# Fitting a minibinder to a Chloroflexota serine hydrolase

The most distinctive residue at this site is the serine of a Ser-x-x-Lys motif, the usual nucleophile in this enzyme family. The target was a class A beta-lactamase-related serine hydrolase from Chloroflexota, and the binder had 69 residues. All structures and binding effects here were computed, not measured in a laboratory.

Target: MTSSAARVLSEPGLDALIAVAHSQLQRGWHTAAQLAVYRDSVRCLDLRIGERAPGVAMDDAARMLWFSATKPLTAICVLMLAERGRIDLDRPIAEVWPEFAQGGKQNCTPRHVLTHRGGFPVFPHDFDWSRIGDWQAVTAATAAIAASWEPGTALGYHPVTYGFALGELIRRVDGRDPRTFMHDELFVPLHMDVSLGVDADRLRDVVPLRAMSEVTFDDPEGTERRTSAMVDRFNAPATLMAQIPAANAIGTADALARFYAMLERGGTLDGVRILGSRTVREAMSLQASTDADRTTGFPSVLGLGMFVGPGFAPFDQPGVFGHSGQQSSVGYADPERGLAVAYVTNGLQEPVVVALRHAEIAAAIIAACDP

Starting binder: MEDPIDKLEKWIDKHESKFSKSQQKTGDKFLDLVEEIPDGGNPLNKLLIPHLVAFFVQFFMFSFNDDFV

The predicted pose of the binder on its target:
């Protein structure tokens, strides 16, 4: 008997959970989904359902875009370098990347960026997304952003610039680009079937995103945004092939669940150490919070590169931590129950339906924890 | 733990002067949905409601703001 004496999910609970996932497909909430659940480091479920492409059934070759559920991967890579003494979370990024000091960012630290306090949340309106695959162009554009606030003094979600800043920090400190660093130091050791973007010959494996409902992205200025535009941008080969350390990990739900199982177990999974337990506890601790994020307008409670409780997020359960991806997906850990969960879908949904999607799955998982 | 519906209503009350019309409509739609869920002894509904509130706040935040991912 292993010392873990792993708690499992009950057979009736697993059957009910699988039925919920199929019911969501039948209700048309998405056309593809992958659900993976680990409990006490044991894989309890690796479900892959729906269509990997129109008219093509899901199979083991299919990979799915994670959107912002990518962000914790980048955070953990920075923390690995910090444990090795290669990054000081509290020293300016500009010490290794002098151009980043532009626009008042001379005092911006990795901790500021990991907690969305960097002051450079968005590119100017004229940023040319066609250059998203040009690492030198996107990092030069990131360095050139004039800070909207003194780094560290306010909190505003950095949807994409988070990844370009931290990715360039990794590259300057280690020498490898963030795609290669993540592959060698995180994905291979943990047997995570994921990459940061894909090569052209792997585009055929990527499940297309779908706009299942249209949401206008209103703001106080009345600007409208469309779910279809987000889908078009992130289905584009140029985006899928780029390195976007904030947004474009492409993999399986099992890979994302393995990542959270490693964190839930204190930085080690299956004998493979990624981080020390003290570093994991620091990452999961309250680092920054706000009633009103300067980018989104909403409350936020953050560890290092991920959401933590308390708050309104799915992570407002005691000890829960994780990250969502745009209208579609969630990865998280629930250490109290020994759970690591990833539910990745291709269907971008309006907020009420996407809330139902993930709440139904989360509730069914917890119900399955009971014998 | 605090009633998750009460928590959501307090959050809405605190911030609704900043909401767009679309955000107000979405918030109202969600509260109407939650009122239709049978309360009482159904164990799944007891688990569902707090997760529903938590995920709504999470995805509400991401659905109405800028080039968000």

The binder's third helix lay along the target's C-terminal helix, and its tail reached that serine, target Ser68. Each step modified the running best, initially the starting binder.

## Helix 3 and the loops

The predicted effect of F30L/F55M/N65H was to reduce binding sharply. Binder Phe30 had touched target Val352, binder Asn65 had touched target Thr296, and binder Phe55 had sat among target Pro314, Val330, Ala355, His358 and Ala359. Flexible methionine may fill that pocket less well than a ring, but the variant had no reliable pose to check.

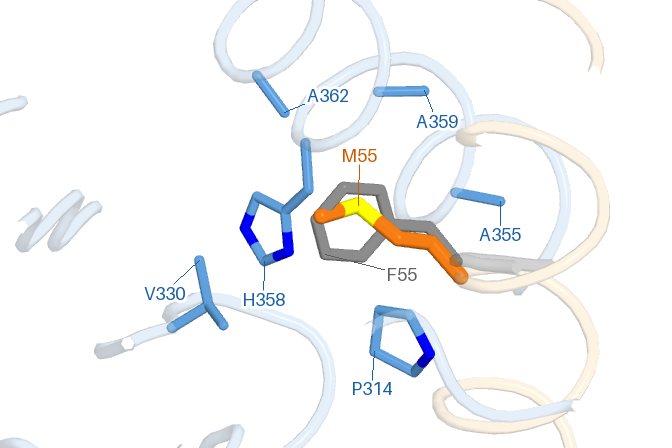
F55M near target Pro314, Val330 and His358, with the old side chain gray, the new one orange and target residues blue. Each close-up shows one of several predicted models, with close polar atoms joined by dashes; the text counts only contacts that most of the models share.

When introduced, S20N/A54S/N65V improved predicted binding and became the running best. Binder Val65 packed against target Thr295 instead of Thr296, and its backbone hydrogen-bonded to target Arg226. Binder Asn20 only grazed the target, while Ser54 had less contact with target Pro314 than alanine had. A better-seated tail could explain the gain, though no change was isolated.

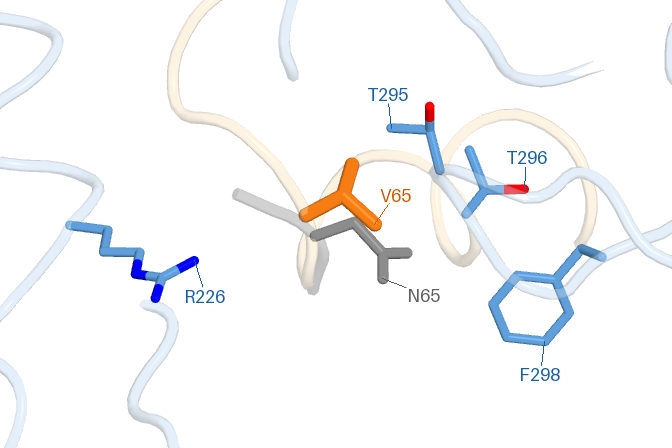
N65V with target Arg226, Thr295 and Thr296.

According to the prediction, H15I/F55L/F62Y bound far worse than the running best, with no dependable pose. Binder His15 had been marginal, whereas Phe62 had rested against target Tyr157 and Phe307, where an added hydroxyl might not fit. Binder Phe55 had again lost its ring, a suggestive but inconclusive pattern.

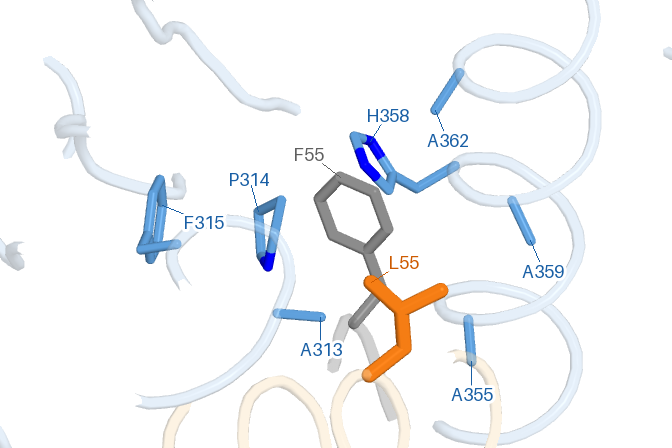
F55L with target Pro314, Ala355, His358 and Ala359.

## The target's phenylalanines and the binder's tail

The sequence containing L33F/M61P bound more loosely in the model. Binder Phe33 kept leucine's contact with target Leu356, but Pro61 retained only target Phe298, losing Phe307. The binder's first helix also lost packing on target Phe312 and Pro299, despite gains nearby. Proline lacks a backbone NH and may have strained the end of helix 3.

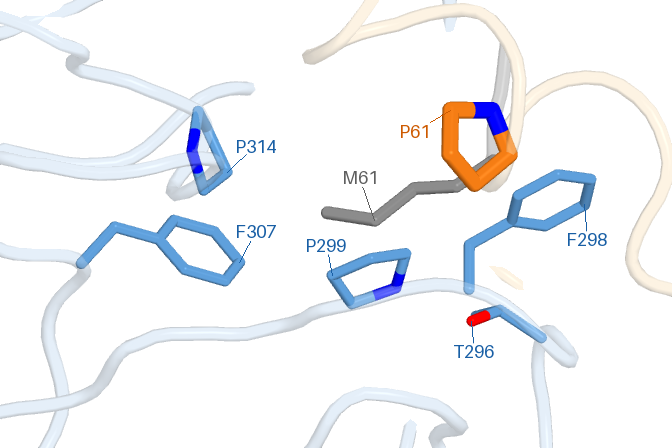
M61P with target Phe298 and Phe307.

Versus the running best, K7T was predicted to be the weaker binder. Binder Lys7 had packed on target Phe312 and formed a salt bridge with Asp316. Thr7 held no steady contact, and neighboring Leu8 also left target Phe312. Lost packing or threonine's poor fit in helices could be responsible, so the charge pair was not necessarily the cause.

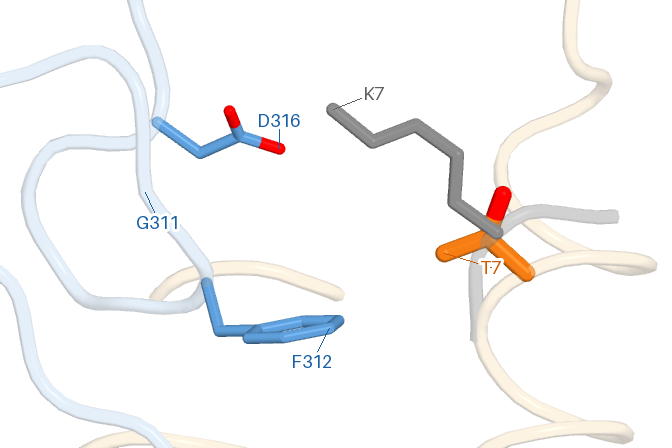
K7T with target Gly311, Phe312 and Asp316.

F59K/S63I/F64N was computed to bind much less strongly than the running best and could not be placed reliably. Binder Phe59 had nestled among target Ser324, Gln327, Val330, Val354 and His358, and binder Phe64 had touched target Phe217; Ser63 had made little contact. Burying lysine's charge in the Phe59 pocket would plausibly be costly, although two rings were removed at once.

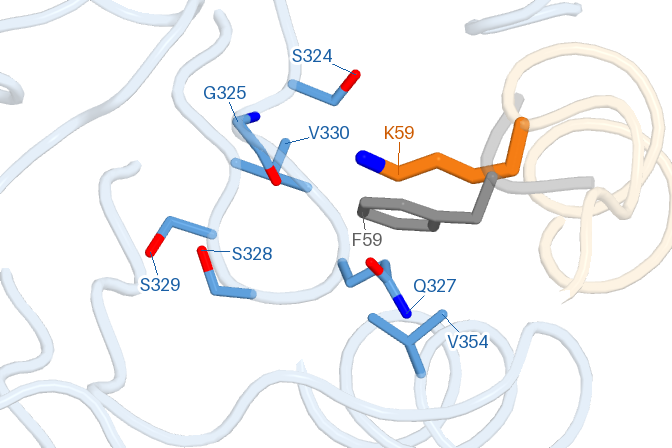
F59K, laid onto the earlier design's pose, with target Ser324, Gln327, Val330 and Val354.

What D67T did to predicted binding was essentially nothing, and it was not kept. Binder Asp67 had only brushed target Arg226 and Met230. Thr67 packed on target Pro159, but binder Val65 lost its hydrogen bond to target Arg226, perhaps an even trade.

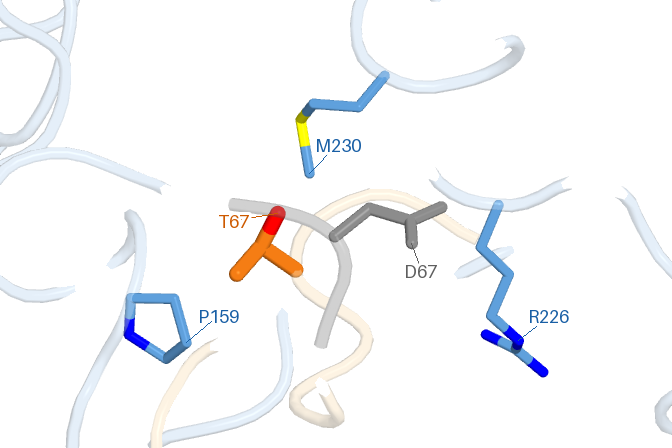
D67T with target Pro159, Arg226 and Met230.

## The contact face of helix 3

Introducing F56Y/F59L severely impaired modelled binding, leaving no trustworthy pose. Binder Phe56 had covered target Pro351, Val352 and Ala355, nonpolar side chains offering nothing to a tyrosine hydroxyl. Leu59 kept its position hydrophobic but may have underfilled the pocket. Either change could have done the damage.

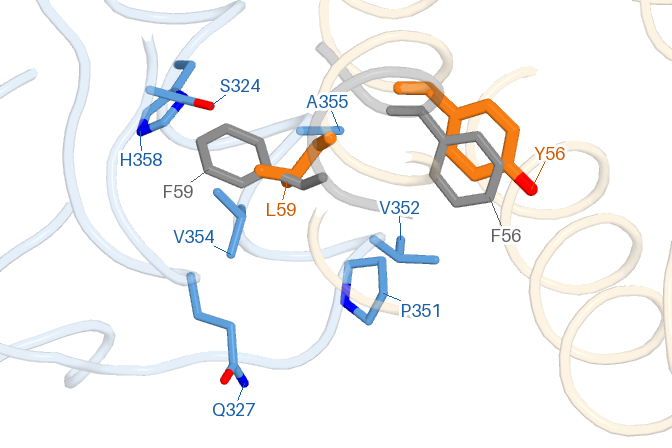
F56Y/F59L with target Gln327, Pro351, Val352, Val354 and Ala355.

The prediction had Q23N/L52Y binding far worse than the running best, again without a credible pose. Binder Gln23 had scarcely reached target Phe298, while binder Leu52 had fitted against target Ala355, Leu356 and Ala359. Tyrosine was probably too bulky where the helices approached so closely.

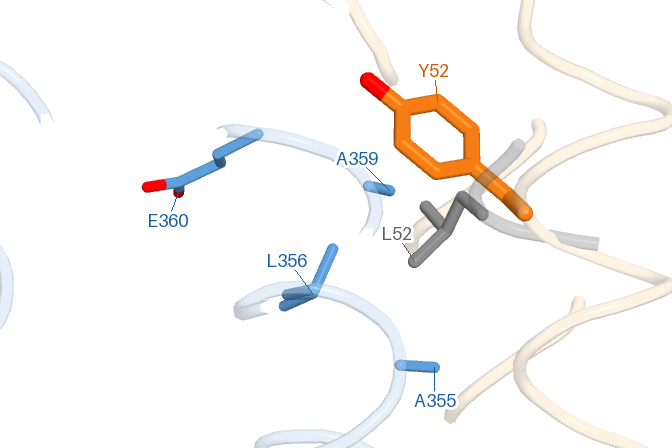
L52Y with target Ala355, Leu356, Ala359 and Glu360.

The sequence with Q58F was predicted to bind more tightly and became the running best. Binder Gln58 had hydrogen-bonded to target Ser324 while packing against it, Phe307 and Pro314. Phe58 gave up the bond but kept those neighbors, suggesting that a nonpolar ring suited this spot better than an amide. Elsewhere, binder His15 gained packing on target Phe298 as binder Phe60 lost it, and binder Lys18 bonded to the backbone of target Gly297.

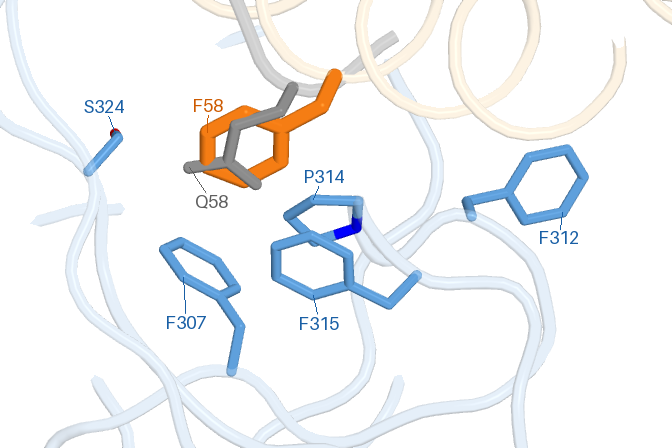
Q58F with target Phe307, Pro314 and Ser324.

## Helix 1, the tail and the target's C-terminal helix

Against the running best, K7R/G27A was predicted to be the stronger binder, and it took over. Binder Arg7 lost lysine's salt bridge to target Asp316, so that bridge appeared dispensable. Neither Arg7 nor residue 27, before or after, contacted the target steadily. Binder Val69 gained a backbone hydrogen bond to target Gln326, but contacts explained little. Alanine may have stabilized helix 2, and arginine favors helices more than the threonine tried earlier.

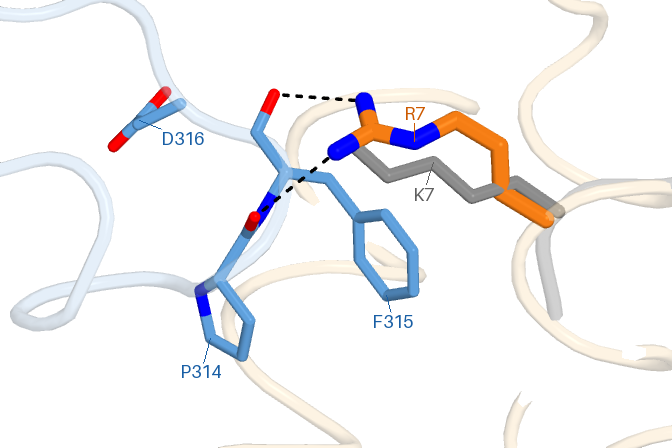
K7R with target Pro314, Phe315 and Asp316.

I5V was computed to bind about as strongly as the running best and was set aside. Neither side chain had a lasting target contact, consistent with a removed methyl group mattering little. Binder Ser54 and Val69 picked up packing on target Pro314 and Val160, respectively, without evident benefit.

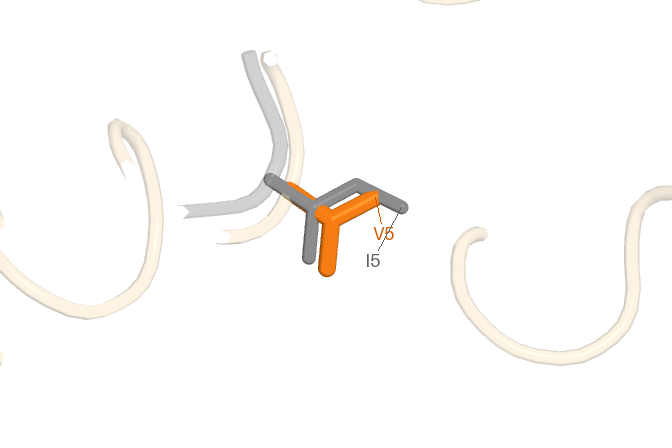
I5V, with no target residue close enough to draw.

D66P/F68L did essentially nothing to predicted binding and was not carried forward. Binder Pro66 traded aspartate's salt bridge with target Arg226 for packing on Phe217. Binder residue 68 moved from target Tyr157 to Met230, Arg233 and Phe234, while binder Val69 lost its backbone-to-backbone bonds with target Ser68 and Gln326. New packing may have offset the lost polar contacts.

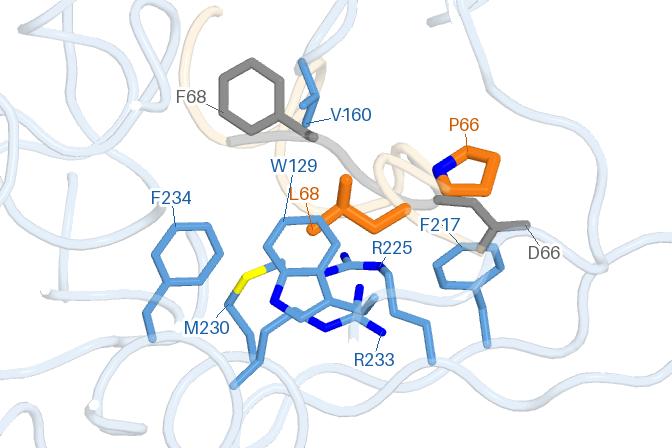
D66P/F68L, with the old binder laid onto the new pose, near target Phe217, Met230, Arg233 and Phe234.

Once introduced, H51A/L52F impaired predicted binding. Binder Ala51 lost histidine's reach to target Ala362, Phe52 lost leucine's contact with target Ala359, and binder Leu33 left target Leu356. As with tyrosine, a ring at 52 may have pushed the helices apart, though shortening residue 51 could also have contributed.

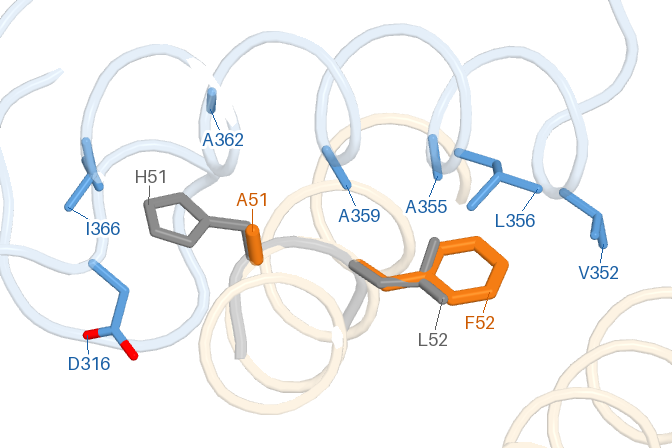
H51A/L52F with target Ala355, Leu356, Ala359 and Ala362.

## The whole interface

The overall best carried K7R/S20N/G27A/A54S/Q58F/N65V. It had a confidently modelled interface and was predicted to bind far better than the start.

Final binder: MEDPIDRLEKWIDKHESKFNKSQQKTADKFLDLVEEIPDGGNPLNKLLIPHLVSFFVFFFMFSFVDDFV

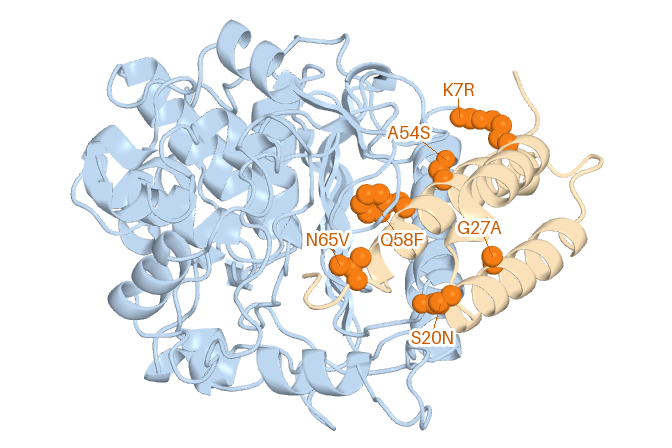
The final complex, with the target pale blue, the binder pale orange and side chains that differ from the start as orange spheres.

The predictions favor a hydrophobic face on binder helix 3. The clearest single gain was phenylalanine at 58, against target Phe307 and Ser324. They also favor keeping binder Phe55 and Phe59 near target Val330 and His358, Phe56 over target Pro351, and Leu52 and His51 against the target's helical alanines, although those positions were only tested in combinations.

Binder Phe62 beside target Tyr157, and Val69 at target Ser68 and Gln326, extended the interface. Binder positions 66 to 68 seemed tolerant, and the salt bridges from 7 and 66 looked optional. The predictions argue against threonine at 7 and, less certainly, against aromatics at 52, losing the rings at 55 or 59, adding hydroxyls at 56 or 62, and proline at 61.